Biochemist: The target is a DoxX family protein from Mycobacteriaceae, possibly just one domain: MTDAAENTDGKKGLLAGIGLTLAGLAHFIKPDLFTGITATAFPQDIDKHLKVNGSIETALGVGLIVPPTRKVATIGVLGYVLYLVANVARNR

The starting binder is a nanobody, numbered sequentially along its chain: QVQLVESGGGSVQAGGSLRLSCAASGVDRSIAYLGWFRQAPGKQREFVAAIFIALGITYYADSVKGRFTITRDNAKNTMYLQMDSLKPEDTAVYYCNAERAILPNPELDYWGQGTQVTVSS

Modelled complex:
């Protein structure tokens, strides 16, 4: 019996979802890693935005991992990126 | 911009070892993982191993578990793939790879040039 090959396209989607989930969780486990970056986009209420952004990234990452939610999560990632870019631009 | 440069490829006898290096510049929080893929002649490129930047967690293809070890030296921005107990089936061009987690756009998917690993019987 031949097992399915570990092809690039299938693994890349899973790797991206795992990575985003871990990045989101890291906001709560090692917040010091994200304080500087968060302050760039959200110079006011840094602690609040660490938690909000961590929660959003965790939820989107899990959504990318699970096939039924992947399309919705992809749209959510695009919205989150626009949210980040807008806040960086506003506060530069 | 992320730039990836592989080194350490070569020829060894079956049962031997090699260590691949990937010098990675421009890696920041938005990069989800650094990883290795390989492509044997006439086959599709396949996943080998990855290390996730946020928490340093590693993930391996079943075919290499227990034989290959991925590590990262954060101070040098260099990822390593230690390959032990090499088999002829491991013969391939090995590519260093990175992808942004927040912007999953193929144009933000980074690959090195590849390094040849040849394992003789």
């Amino acid at each position: 019996m031949t097992d399915a090959a570990e092809n690039t396209d299938g693994k890349k989607g899973l790797l991206a979802g795992i990575g985003l989930t871990l990045a989101g969780l890291a906001h709560f486990i090692k917040p010091d890693l994200f304080t500087g970056i968060t302050a760039t986009a959200f110079p006011q209420d840094i602690d609040k935005h660490l938690k909000v952004n961590g929660s959003i990234e965790t939820a989107l990452g899990v959504g990318l991992i699970v096939p039924p939610t992947r399309k919705v999560a992809t749209i959510g990632v695009l919205g989150y990126v626009l949210y980040l870019v807008a806040n960086v631009a506003r506060n530069r | 911009q992320v730039q990836l440069v592989e080194s350490g490829g070569g020829s060894v006898q079956a049962g031997g070892s090699l260590r691949l290096s990937c010098a990675a510049s421009g890696v920041d929080r938005s990069i989800a993982y650094l990883g290795w893929f390989r492509q044997a002649p006439g086959k599709q490129r396949e996943f080998v191993a990855a290390i996730f930047i946020a928490l340093g967690i590693t993930y391996y293809a079943d075919s290499v578990k227990g034989r290959f070890t991925i590590t990262r030296d954060n101070a040098k921005n260099t990822m390593y793939l230690q390959m032990d107990s090499l088999k002829p089936e491991d013969t391939a061009v090995y590519y260093c790879n990175a992808e942004r987690a927040i912007l999953p756009n193929p144009e933000l998917d980074y690959w090195g040039q590849g390094t040849q690993v040849t394992v003789s019987s």

Where do they meet?

Structural biologist: Along a helical stretch of the target, where K11 and K12 precede a largely nonpolar surface around L15, G19, L22 and A26. The binder's CDR2 covers that surface, and CDR3 reaches K12. All structures and binding outcomes here are computed, not measured.

Biochemist: What does R29->M do to the binder?

Structural biologist: R29, in CDR1, rests against target I37. Predicted affinity rises, making this the working design. M29 contacts target F34 instead, and an uncharged chain probably suits that oily patch.

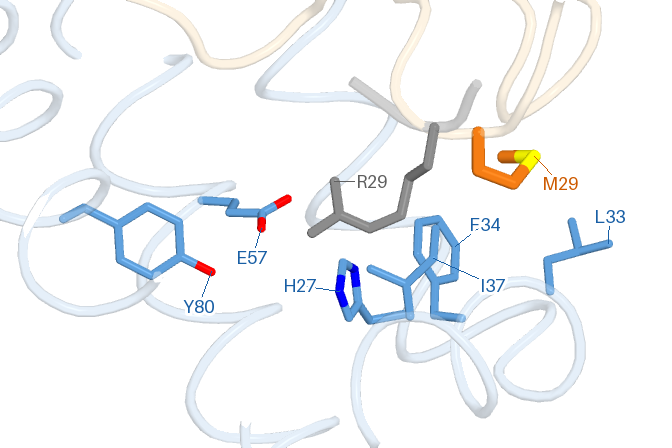
R29->M near target L33, F34 and I37, with the old side chain gray, the new one orange and target residues blue. Here and below, any dashes link polar atoms that lie close in one sampled model; some don't hold up in repeat predictions, and the text doesn't count them.

Biochemist: And M29->L + A54->F + A101->M?

Structural biologist: M29 touches target F34, A54 in CDR2 meets L22 and A23, and A101 in CDR3 grazes L20. The variant scores above the working design and replaces it. L29 contacts target I37, F54 extends to A26, L33 and F34, and M101 covers G19, L20 and A23. Burying more nonpolar surface likely helps, though no substitution can take sole credit.

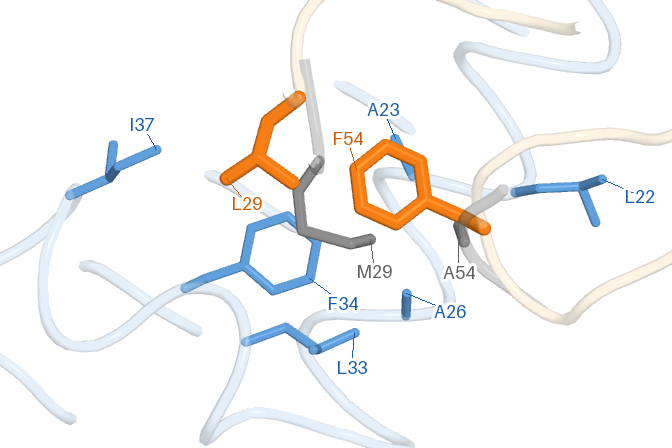
A54->F and M29->L beside target L22, A23, A26, L33, F34 and I37.

Biochemist: What about E99->N + M101->G?

Structural biologist: E99, in CDR3, forms a salt bridge with target K12, while M101 covers G19, L20 and A23. The predicted loss is large. N99 only brushes K12 and G101 hardly reaches A16, so lost charge pairing and lost packing may both matter.

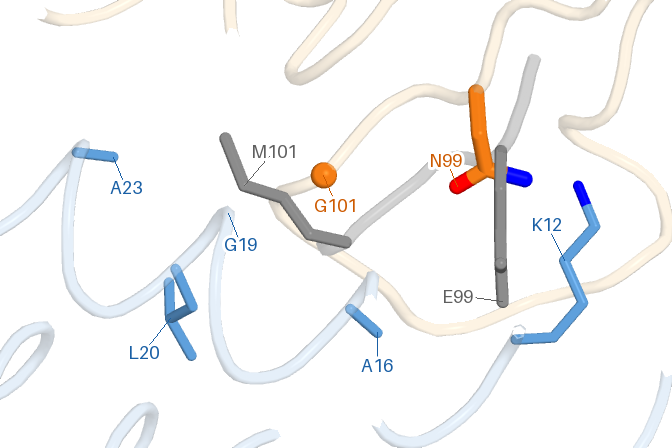
M101->G and E99->N with target K12, A16, G19, L20 and A23.

Biochemist: How does F52->D + F54->A fare?

Structural biologist: F52, in CDR2, lies over target L15, I18, G19 and L22, and F54 continues toward F34. Predicted affinity falls sharply, and no reliable binding arrangement emerges. Removing both rings probably strips away central packing while putting a charge against nonpolar surface.

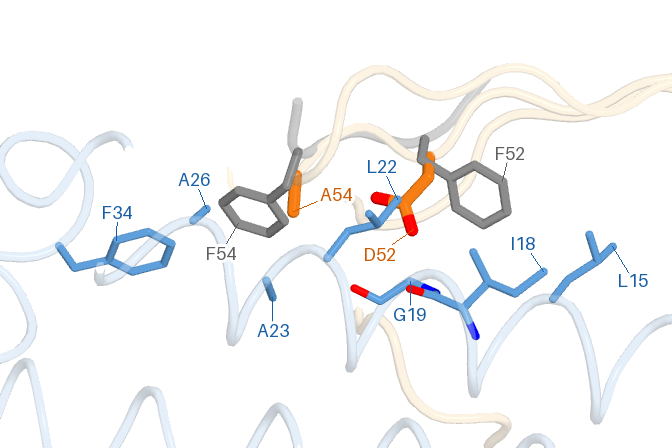
F52->D + F54->A overlaid on the earlier pose, with target L15, I18, G19, L22 and F34.

Biochemist: Take I57->K + Y59->W + M101->Q.

Structural biologist: In CDR2, I57 contacts target L22, and Y59 hydrogen-bonds to K11 while touching L14 and L15. M101 covers G19, L20 and A23. This is expected to be a much weaker binder, and its placement is uncertain. Lysine and glutamine may be too polar for those patches, and tryptophan's part is unclear.

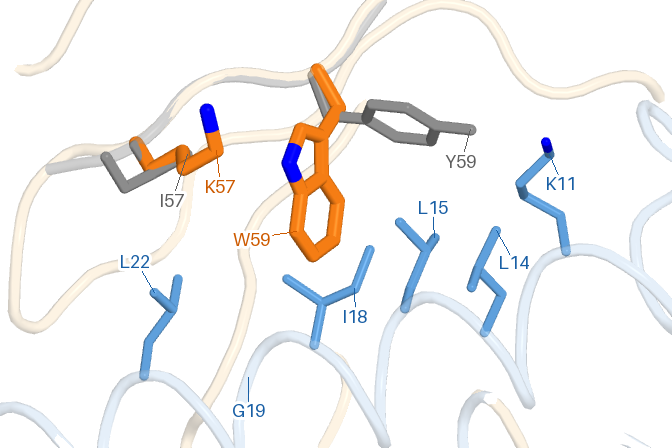
Y59->W and I57->K overlaid on the earlier pose, near target K11, L14, L15 and L22.

Biochemist: What happens with F54->S + L55->V?

Structural biologist: F54 spans the target from L22 to F34, and L55 meets A26 and I29. The variant scores far below the working design. S54 keeps only A23, and V55 contacts L22 instead. The shorter side chains apparently leave this end of the site poorly covered.

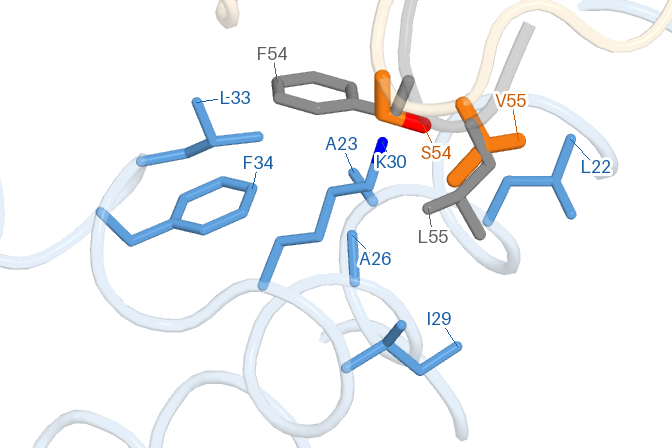
F54->S + L55->V among target L22, A23, A26, I29, L33 and F34.

Biochemist: And F52->L + I57->E + L103->R?

Structural biologist: F52 and I57 share target L22, and L103 in CDR3 touches L78. Predicted affinity falls steeply, with no dependable pose. Charges at formerly nonpolar contacts could explain that, so leucine at 52 cannot be judged separately.

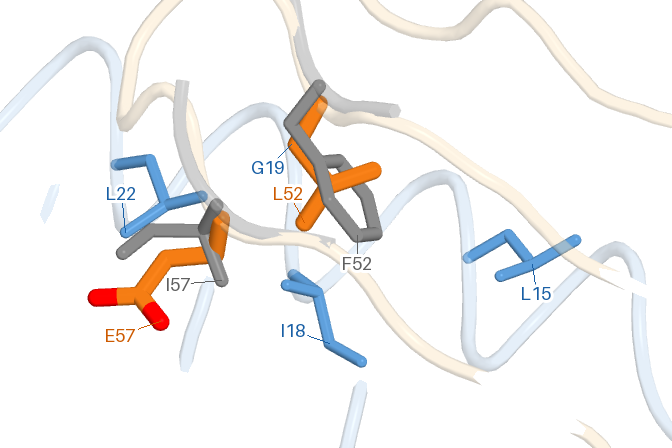
F52->L and I57->E overlaid on the earlier pose, with target L15, I18, G19 and L22.

Biochemist: What of A32->Q + Y33->K, in CDR1?

Structural biologist: A32 skims target L15, A16 and G19. Y33 lies against L15 and hydrogen-bonds to K12. There is a large predicted loss, and the complex cannot be modelled confidently. Glutamine may crowd the helix, while lysine removes a ring and brings positive charge near target K12.

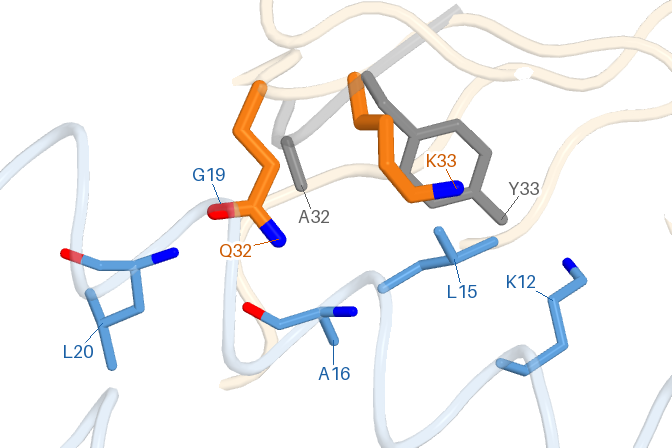
A32->Q + Y33->K overlaid on the earlier pose, near target K12, L15, A16 and G19.

Biochemist: How about A32->I + I102->V?

Structural biologist: A32 sits lightly against the helix, and I102 in CDR3 grazes target V81. Predicted affinity falls. I32 contacts G19 and V102 just reaches V77, but binder M101 loses G19 and A23, and E99 loses its packing against K12. Extra bulk at 32 may displace CDR3.

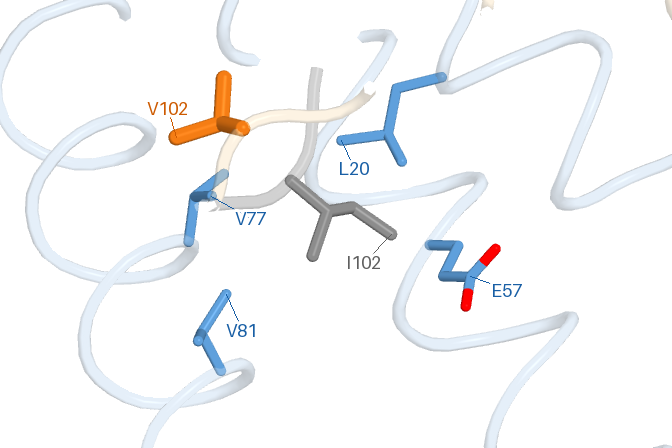
I102->V with target L20, V77 and V81.

Biochemist: And L55->Y + L103->I?

Structural biologist: L55 contacts target A26 and I29, and L103 contacts L78. This scores below the working design. Y55 keeps those partners, adds L22 and hydrogen-bonds to the A26 backbone, while I103 moves to V81. The contacts don't explain the decline.

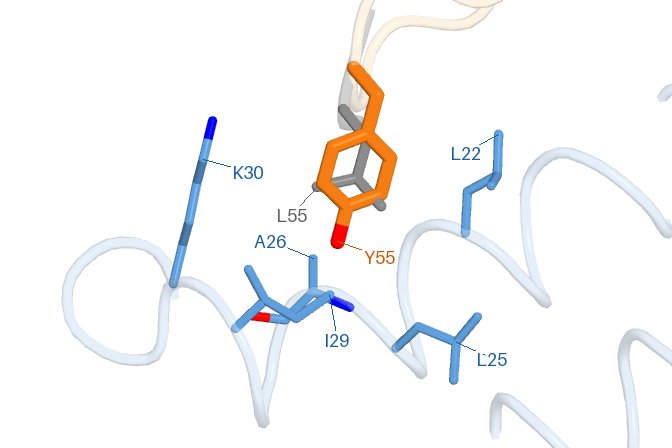
L55->Y beside target L22, A26 and I29.

Biochemist: What does Y33->T + L55->F give?

Structural biologist: Y33 engages target K12 and L15, and L55 lies on A26 and I29. A much weaker binder is expected, with no convincing placement. Threonine may be too short to replace tyrosine, although the ring at 55 could also contribute.

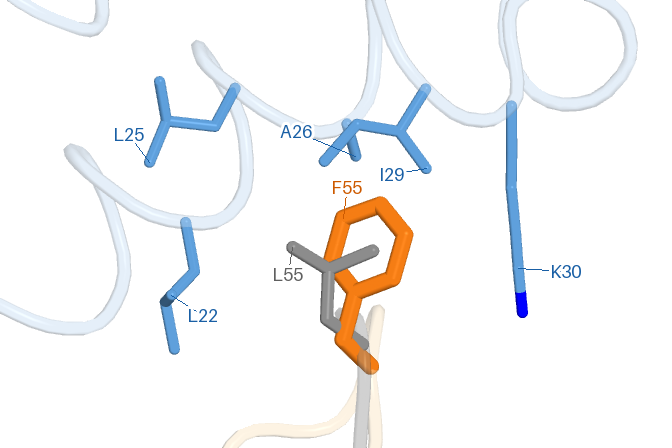
L55->F overlaid on the earlier pose, near target L22, A26 and I29.

Biochemist: Consider Y59->I + M101->S + I102->L.

Structural biologist: Y59 meets target K11, L14 and L15, M101 covers G19, L20 and A23, and I102 brushes V81. The result is a predicted loss. I59 keeps only L15, L102 reaches L20, and S101 has no stable partner. Losing methionine's packing is a plausible cause.

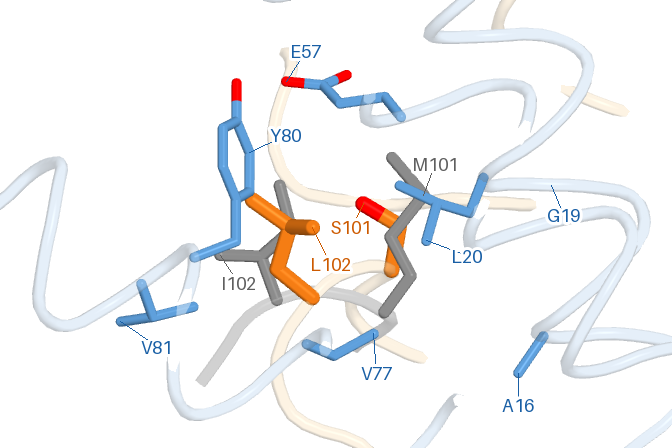
I102->L and M101->S with target G19, L20, V77 and V81.

Biochemist: And L29->R + F52->D + L103->F?

Structural biologist: L29 touches target I37, F52 covers L15, I18, G19 and L22, and L103 meets L78. The variant scores far below the working design and lacks a credible pose. Both variants with D52 behave this way, suggesting that charge is unwelcome there, though neither isolates it.

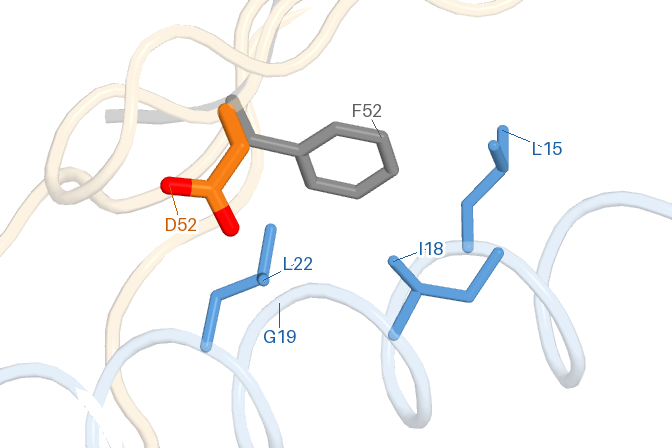
F52->D overlaid on the earlier pose, with target L15, I18, G19 and L22.

Biochemist: What about N97->D + I102->M, in CDR3?

Structural biologist: N97 hydrogen-bonds to target K12, and I102 makes only glancing contact with V81. Predicted affinity rises, and both substitutions join the working design. D97 forms a salt bridge with K12, while M102 reaches L20, V77, Y80 and V81. Charge pairing and a longer, flexible side chain could each help.

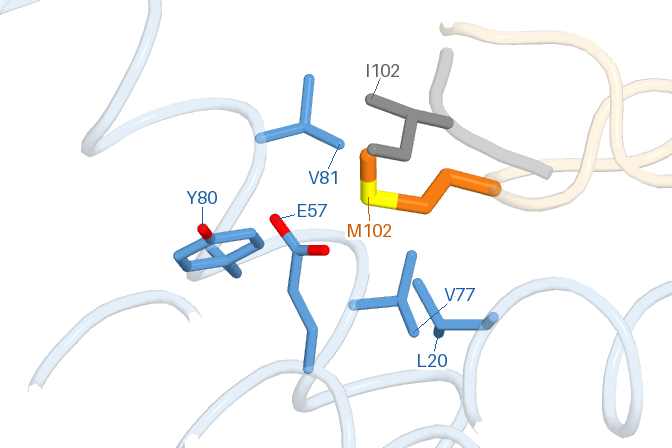
I102->M among target L20, V77, Y80 and V81.

Biochemist: And Y33->H alone?

Structural biologist: In the current working design, Y33 rests on target L15. Predicted affinity falls a long way, and the pose becomes unreliable. This isolates position 33, where a smaller, more polar ring apparently cannot replace tyrosine against the leucine.

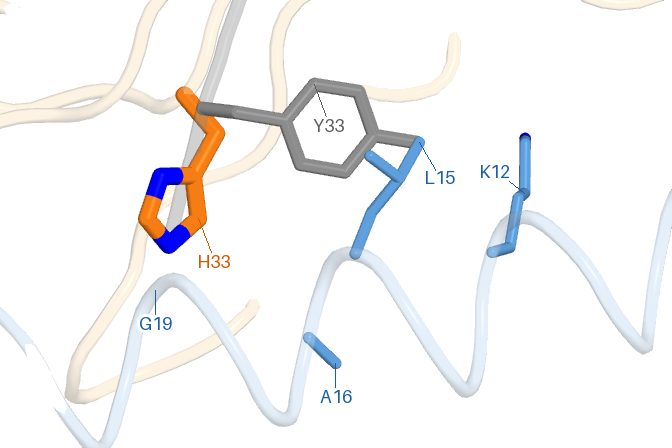
Y33->H near target K12, L15, A16 and G19.

Biochemist: How does F52->N + M102->I come out?

Structural biologist: F52 covers the target from L15 to L22, and M102 bridges L20 and the helix carrying V81. The predicted loss is large, with no trustworthy arrangement. Earlier designs hold their pose with I102, so suspicion falls mainly on the small, polar asparagine.

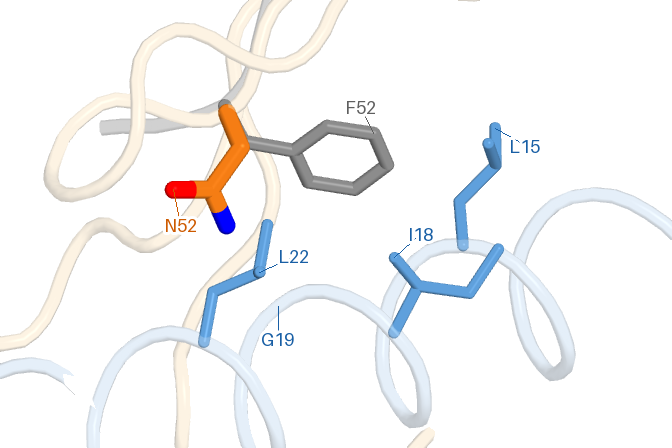
F52->N overlaid on the earlier pose, with target L15, I18, G19 and L22.

Biochemist: What happens with Y59->E + Y110->Q?

Structural biologist: Y59 hydrogen-bonds to target K11 and touches L15, while Y110 in CDR3 has no lasting target contact. This is expected to be a stronger binder and becomes the working design. Neither new residue holds a steady contact. Elsewhere, binder A32 settles against A16, D97 packs against K12, and the L108 backbone hydrogen-bonds to K12. Subtle repositioning or added negative charge near the lysines might help, but the cause is uncertain.

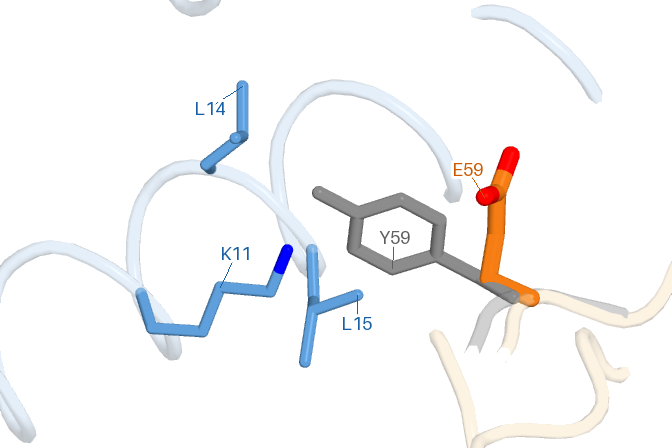
Y59->E beside target K11, L14 and L15.

Biochemist: And F54->Y + A98->G?

Structural biologist: F54 contacts target L22, A23, A26, L33 and F34, while A98 in CDR3 skims K12. This scores far below the working design. Y54 retains only A23 and F34, G98 still skims K12, and binder M102 loses L20. The hydroxyl may fit poorly on nonpolar surface, or glycine may loosen CDR3.

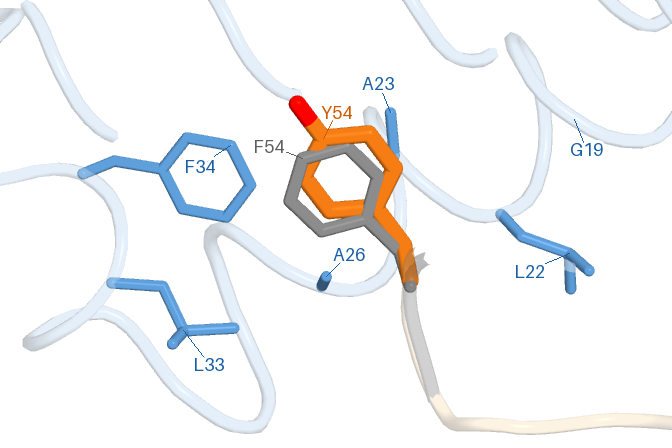
F54->Y with target L22, A23, A26, L33 and F34.

Biochemist: What does D109->Q do?

Structural biologist: D109, in CDR3, forms a salt bridge with target K12. Predicted affinity falls sharply, leaving no well-defined complex. As the only substitution, it suggests that this aspartate matters even with D97 and E99 present.

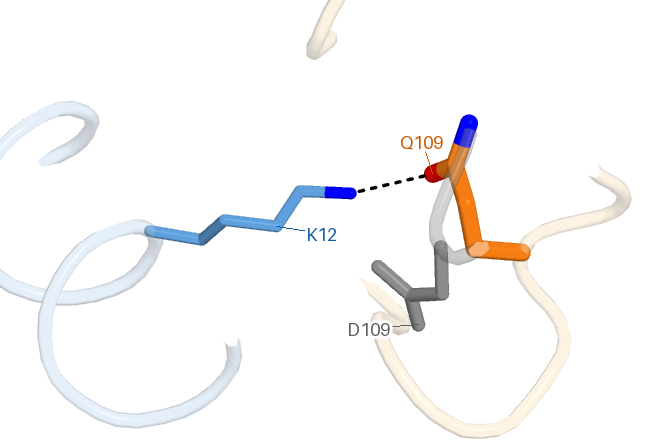
D109->Q next to target K12.

Biochemist: Which design is best overall?

Structural biologist: The one carrying R29->L + A54->F + Y59->E + N97->D + A101->M + I102->M + Y110->Q. It has a confidently modelled interface and is expected to be a much stronger binder than the start: QVQLVESGGGSVQAGGSLRLSCAASGVDLSIAYLGWFRQAPGKQREFVAAIFIFLGITEYADSVKGRFTITRDNAKNTMYLQMDSLKPEDTAVYYCDAERMMLPNPELDQWGQGTQVTVSS

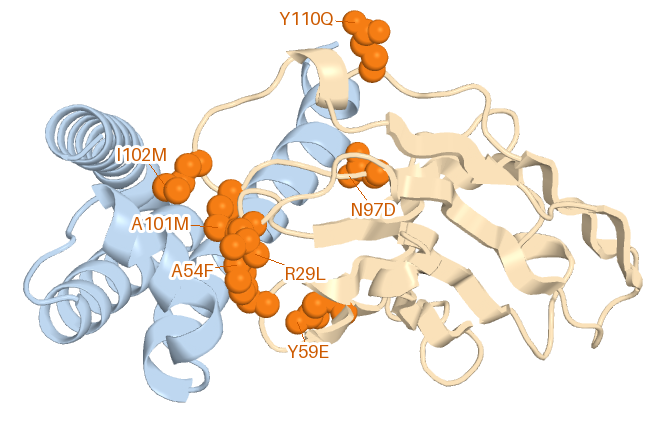
The final complex, with the target pale blue, the binder pale orange and side chains that differ from the start as orange spheres.

Biochemist: So what does this target want from a binder?

Structural biologist: The predictions favor acidic side chains at binder positions 97, 99 and 109 around target K12, together with broad nonpolar coverage of the helix. That means Y33 against L15, F52 across L15 to L22, and F54 reaching toward F34, flanked by aliphatic L55 and I57. Flexible methionines suit 101 and 102, covering L20 and extending toward V81. Framework F37 and F47 support the lysine end of the site.

They disfavor replacing Y33 or neutralizing D109, the clearest single-substitution results. Combined variants also argue against shrinking 52, 54 or 101, making them polar, or enlarging A32. An extra hydrogen bond, as with Y55, does not guarantee a predicted gain.